The target is the tail fiber component K of a prophage from Gammaproteobacteria.

Target sequence: MTETESAILAHARRCAPAESCGFVVRTPEGESYFPCVNISGEPEDYFRMAPEDWLQAEMQGEIVALVHSHPSGLPWLSEADRRLQVQSDLPWWLVCRGAIHKFRCVPHLTGRRFEHGVTDCYALFRTLIICGD

Starting minibinder: MSDREYLEIIARVARELIAEQGPSPGARRRLEIRAASAEELLRSGRPTSFADYAALVDARLSSGRRRRAAFVLFVKER

All structures and outcomes here come from computation, and none has been measured.

Round 1 changes glutamate 77 to valine in the binder's C-terminal loop, where the glutamate grazes target Tyr46, Ser78 and Ala80. The variant is predicted to bind more weakly, so the starting design remains the reference, the best design so far. The variant cannot be placed reliably on the target, which leaves the cause open.

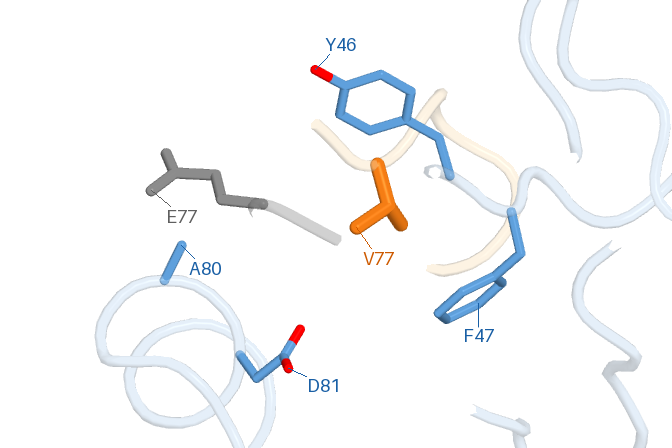
Glutamate 77 to valine near target Tyr46, Phe47, Ala80 and Asp81, with the old side chain gray, the new one orange and the target's residues blue. Throughout, dashed lines are the polar contacts of just the one model drawn; only those that persist from model to model count as bonds in the text.

Round 2 changes tyrosine 53 to phenylalanine in helix 3, at a position that brushes target Trp54. Predicted binding is stronger, and this becomes the reference. Binder Phe53 makes no persistent contact with the target, so any benefit of losing the hydroxyl is probably indirect.

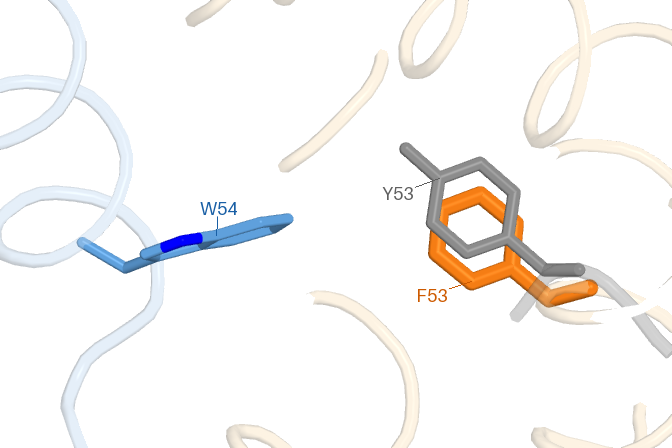
Tyrosine 53 to phenylalanine beside target Trp54.

Round 3 combines glutamine 21 to glutamate in helix 1 with arginine 67 to valine in helix 4. The glutamine rests on target Met59, and the arginine just reaches target Glu62. The pair underperforms badly in silico and is dropped. No dependable binding arrangement emerges, and neither change can be singled out.

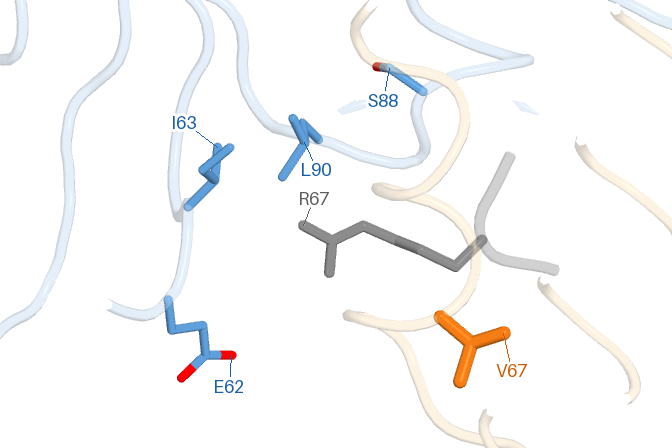
Arginine 67 to valine near target Glu62, Ile63, Ser88 and Leu90.

Round 4 tries lysine 76 to valine in helix 4, where the lysine skims target Tyr46. Predicted binding weakens, and the lysine stays. The binder shifts, its Val76 grazes target Ala80, and its distant Ile9 loses contact with target Glu52. A β-branched residue may suit this helix end poorly.

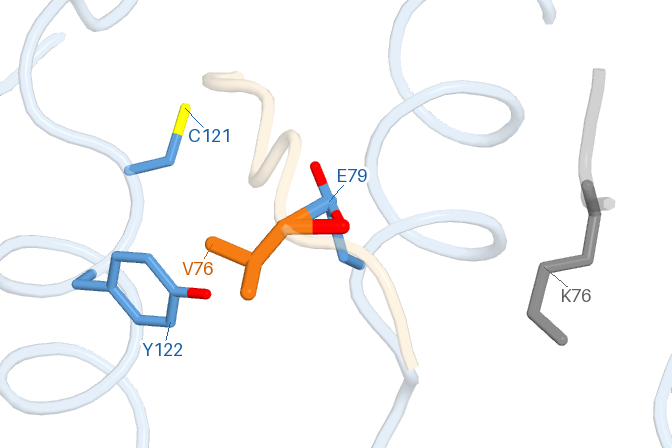
Lysine 76 to valine with target Glu79, Cys121 and Tyr122.

Round 5 changes leucine 17 to aspartate in helix 1, replacing a side chain that lies against target Leu55 and Met59. This design underperforms the reference in silico and is set aside. The aspartate hydrogen-bonds to target Gln56 and still meets Met59, but both it and binder Leu31 are now off target Leu55. New contacts elsewhere apparently do not repay the cost of putting a charge on a hydrophobic patch.

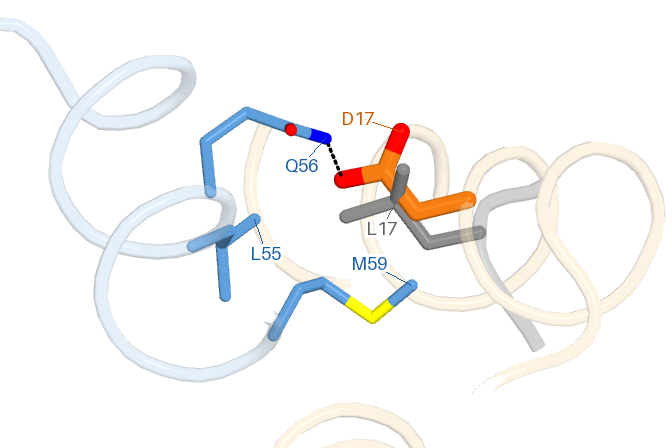
Leucine 17 to aspartate against target Leu55, Gln56 and Met59.

Round 6 changes arginine 78 to leucine at the C-terminus, which has no lasting target contact. Predicted binding is far weaker, so the arginine is retained. The leucine settles on target Tyr46, while binder Leu17 gains target Gln56 and binder Ala14 loses target Leu55. These small differences do not explain so large a drop.

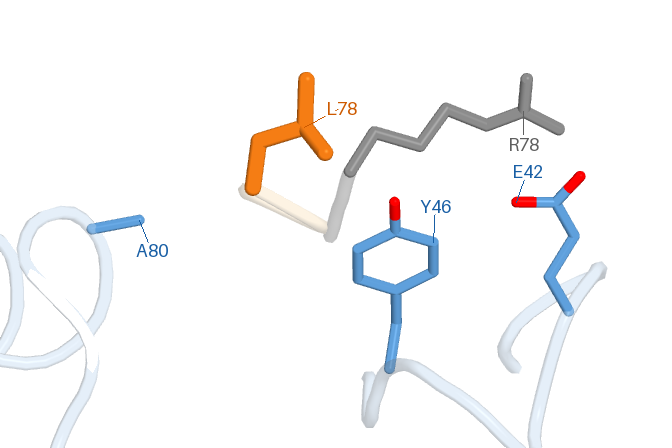
Arginine 78 to leucine near target Glu42, Tyr46 and Ala80.

Round 7 pairs valine 13 to phenylalanine in helix 1 with arginine 30 to glutamine in helix 2. The valine sits on target Leu55; the arginine forms a salt bridge with target Glu58 and hydrogen-bonds to the backbone of Glu58 and Gly61. The variant is predicted to bind much more weakly and is discarded. The phenylalanine spreads over target Glu52, Leu55 and Gln56, but the glutamine holds nothing steadily, and binder Ala14 leaves target Leu55. Losing the arginine's charge and reach is a plausible cause, though the bulky ring could also contribute.

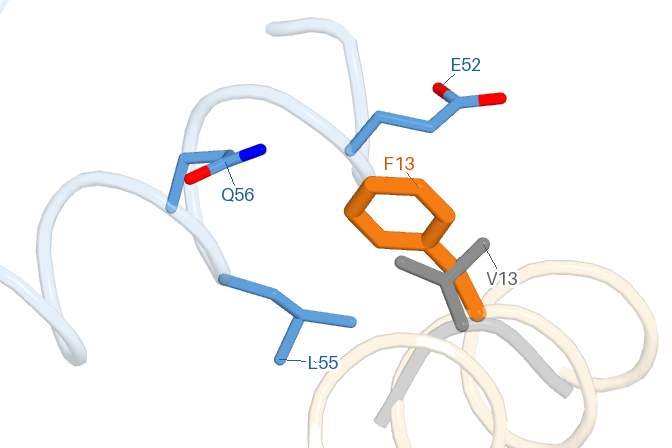
Valine 13 to phenylalanine against target Glu52, Leu55 and Gln56.

Round 8 changes leucine 56 to valine, at a helix 3 position with no regular partner on the target. It outperforms the reference in silico and replaces it. The valine also stays off the target, while binder Arg30 now lies against target Glu58 and binder Val75 loses target Leu84. The smaller side chain may alter how the binder's helices fit together.

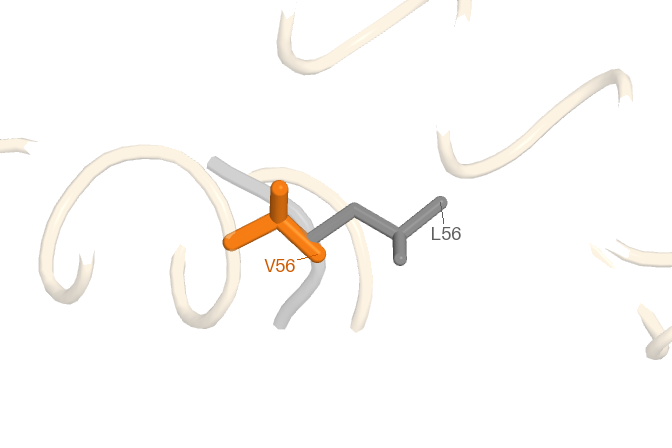
Leucine 56 to valine, with no target residue close enough to draw.

Round 9 makes neighboring changes in helix 1, isoleucine 10 to threonine and alanine 14 to isoleucine. Binder Ile10 nestles among target Pro51, Trp54 and Leu55, and the alanine also touches Leu55. Predicted binding is much weaker, and neither change is kept. The modelled complex is uncertain, but lost hydrophobic surface at position 10, crowding at 14, or both could be responsible.

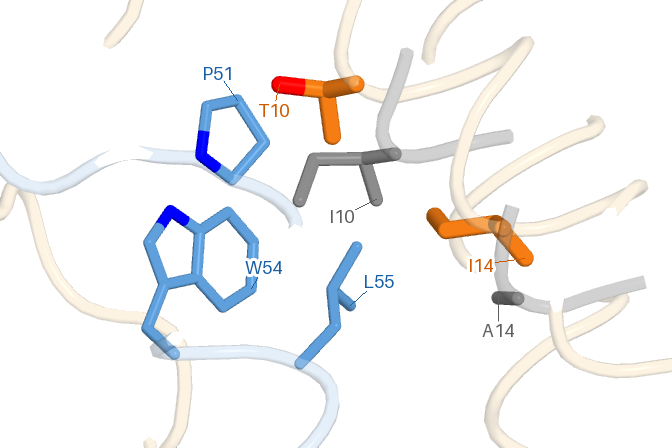
Isoleucine 10 to threonine and alanine 14 to isoleucine, with target Pro51, Trp54 and Leu55.

Round 10 combines aspartate 3 to leucine in helix 1 with valine 72 to threonine in helix 4. The aspartate forms a salt bridge with target Arg48, while the valine has no stable target contact. The design underperforms severely in silico, leaving the reference as it is. It has no reliable placement on the target. Leucine cannot make the salt bridge, which may matter, but the threonine's effect is not separable.

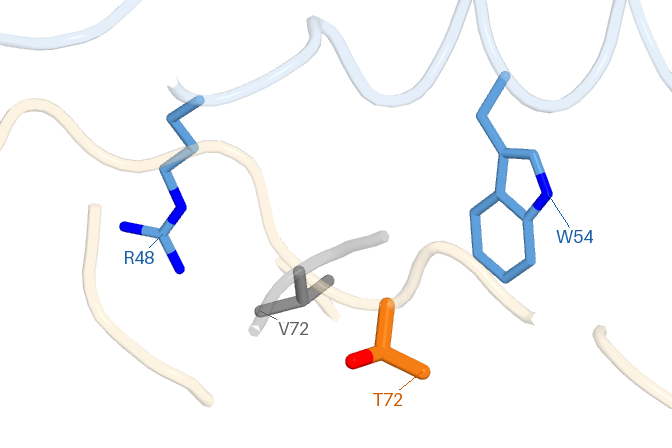
Valine 72 to threonine near target Arg48 and Trp54.

Round 11 changes tyrosine 6 to tryptophan in helix 1. The tyrosine lies against target Arg48 and Pro51 and hydrogen-bonds to the backbone of target Met49. With tryptophan, predicted binding is far weaker, so tyrosine stays. The new ring keeps only Pro51, and the binder moves: its Met1 loses target Ile39 and Arg48, and its Asp3 loses the salt bridge. The larger ring, lacking the hydroxyl, seems to unseat the N-terminal end.

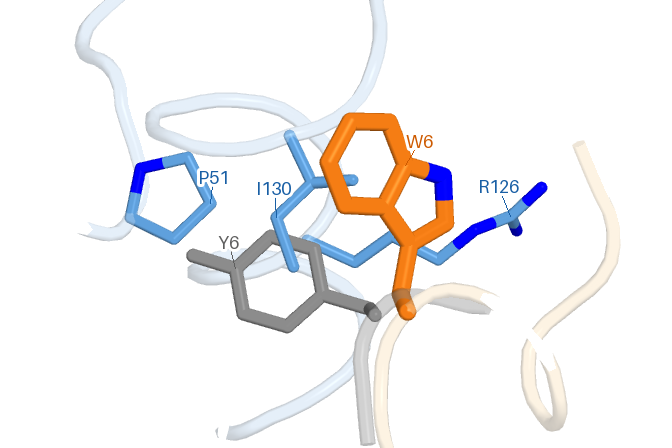
Tyrosine 6 to tryptophan with target Pro51, Arg126 and Ile130.

Round 12 tries glutamate 77 to histidine, at a loop position with no consistent target contact in the current reference. The variant is predicted to bind far more weakly and is not kept. The histidine leans on target Tyr46, while binder Met1, Asp3 and Ile10 lose target Ile39, Arg48 and Pro51, respectively. Those distant losses probably outweigh the local gain.

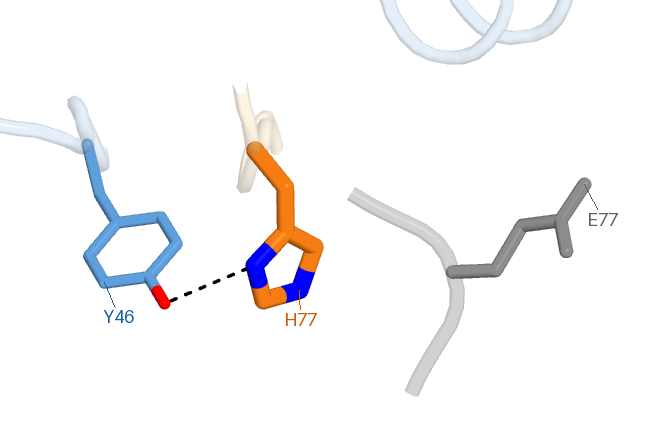
Glutamate 77 to histidine beside target Tyr46.

Round 13 changes leucine 31 to phenylalanine in helix 2, where the leucine covers target Leu55 and Met59. It underperforms in silico, and leucine is retained. The ring keeps those partners and adds target Glu58, but the binder shifts. Its Ala14 leaves target Leu55, its Ala27 leaves target Met59, and its Arg30 loses the hydrogen bond to the backbone of target Glu58. The extra bulk likely pushes these neighbors away.

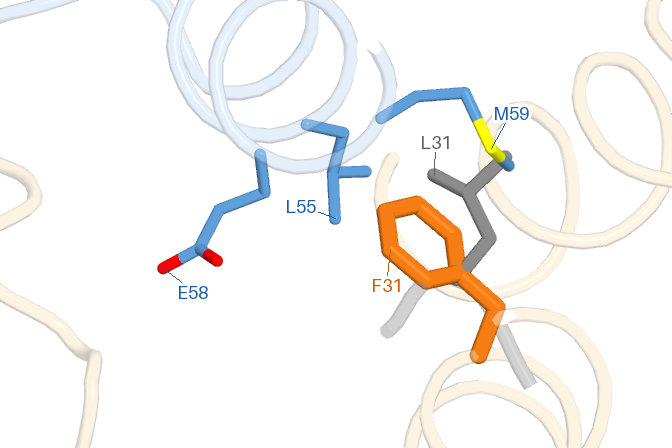
Leucine 31 to phenylalanine against target Leu55, Glu58 and Met59.

Round 14 joins alanine 27 to serine in helix 2 with glutamate 77 to aspartate in the terminal loop. The alanine touches target Met59, and the glutamate has no settled partner. Predicted binding is weaker, and both changes are dropped. The serine keeps its contact and adds hydrogen bonds to the backbone of target Glu58 and Met59, while the aspartate comes close to target Glu42. Charge repulsion or the cost of burying a hydroxyl could explain the result.

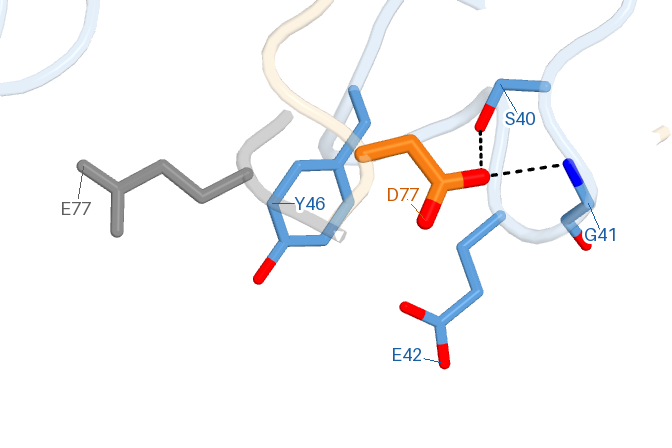
Glutamate 77 to aspartate near target Ser40, Gly41, Glu42 and Tyr46.

Round 15 changes alanine 54 to phenylalanine in helix 3, where the alanine makes no sustained contact with the target. The design is predicted to bind more tightly and becomes the reference. The ring reaches target Gln87, and the binder resettles with its Arg34 against target Leu55. The larger side chain probably extends the interface into space the alanine leaves empty.

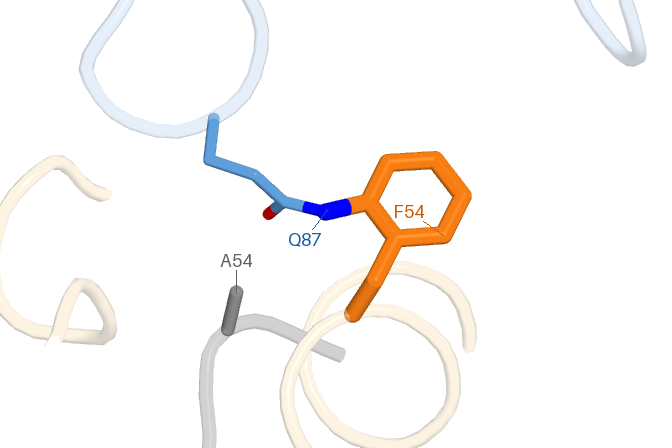
Alanine 54 to phenylalanine beside target Gln87.

Round 16 combines arginine 60 to threonine in helix 3 with glutamate 77 to histidine. The arginine has no steady hold on the target, and the glutamate now grazes target Tyr46, Ser78 and Ala80. Together they outperform the reference in silico, and both are carried forward. Neither new side chain engages the target consistently, but the binder shifts and its Arg34 lies against target Glu58. The same histidine fares badly in round 12, so its effect may depend on binder Phe54 or Thr60, or the threonine may offset it.

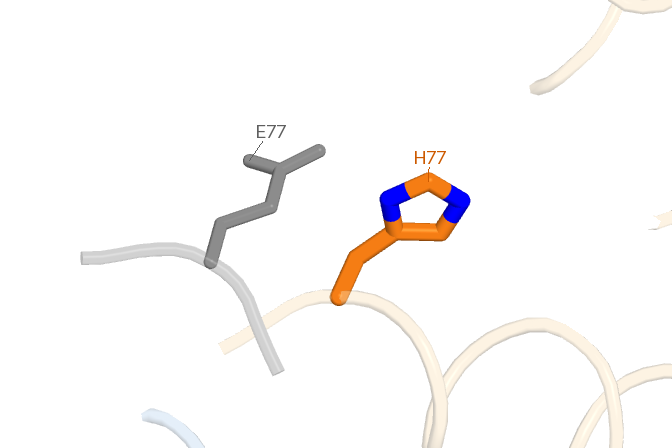
Glutamate 77 to histidine, with no target residue near enough to show.

Round 17 changes arginine 67 to glutamine in helix 4, where the arginine now lacks any persistent target contact. Predicted binding is essentially unchanged, and the reference stands. The binder shifts and the glutamine only brushes target Ser78 and Ala80, suggesting that the positive charge here matters little.

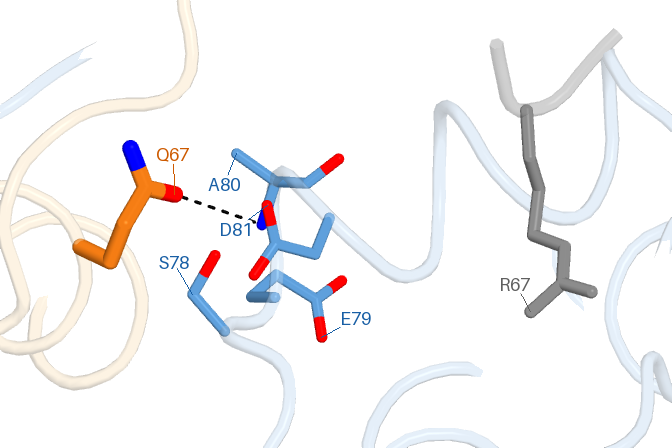
Arginine 67 to glutamine near target Ser78, Glu79, Ala80 and Asp81.

The best design overall comes from round 16 and carries Phe53, Phe54, Val56, Thr60 and His77. It has a confidently modelled interface and is predicted to bind much more tightly than the starting design.

Its sequence: MSDREYLEIIARVARELIAEQGPSPGARRRLEIRAASAEELLRSGRPTSFADFFAVVDATLSSGRRRRAAFVLFVKHR

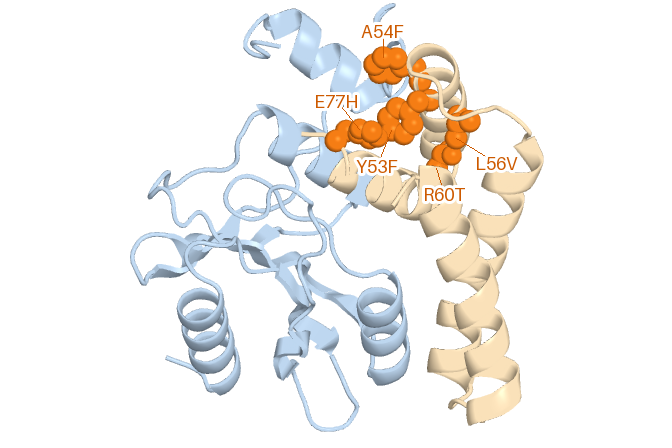
The whole final complex, with the target pale blue, the binder pale orange and the side chains that differ from the start as orange spheres.

The predictions favor a binder that covers target Pro51, Trp54, Leu55 and Met59 with closely fitted aliphatic side chains: Ile9, Ile10, Val13, Leu17 and Leu31, with small alanines at 14 and 27. At one edge, binder Tyr6 supplies a ring and a hydrogen bond to the backbone of target Met49, while binder Met1 holds target Ile39 and Arg48. At the other, binder Arg30 and Arg34 offer long, positive side chains to target Glu58. Binder Val72 adds cover on target Trp54, and the rings of binder Phe71 and Phe74 extend the interface over target Leu66, Gln87 and Ser88.

The predictions disfavor a negative charge at binder position 17 and larger rings at 6 or 31. Removing binder Asp3, Ile10 or Arg30 also looks risky, although each is tested only alongside another change. New contacts between the binder's tail and target Tyr46 accompany much weaker predicted binding, so an added contact is not in itself a gain. Every predicted improvement includes a change in helix 3 and leaves the interface residues of helices 1 and 2 as they are.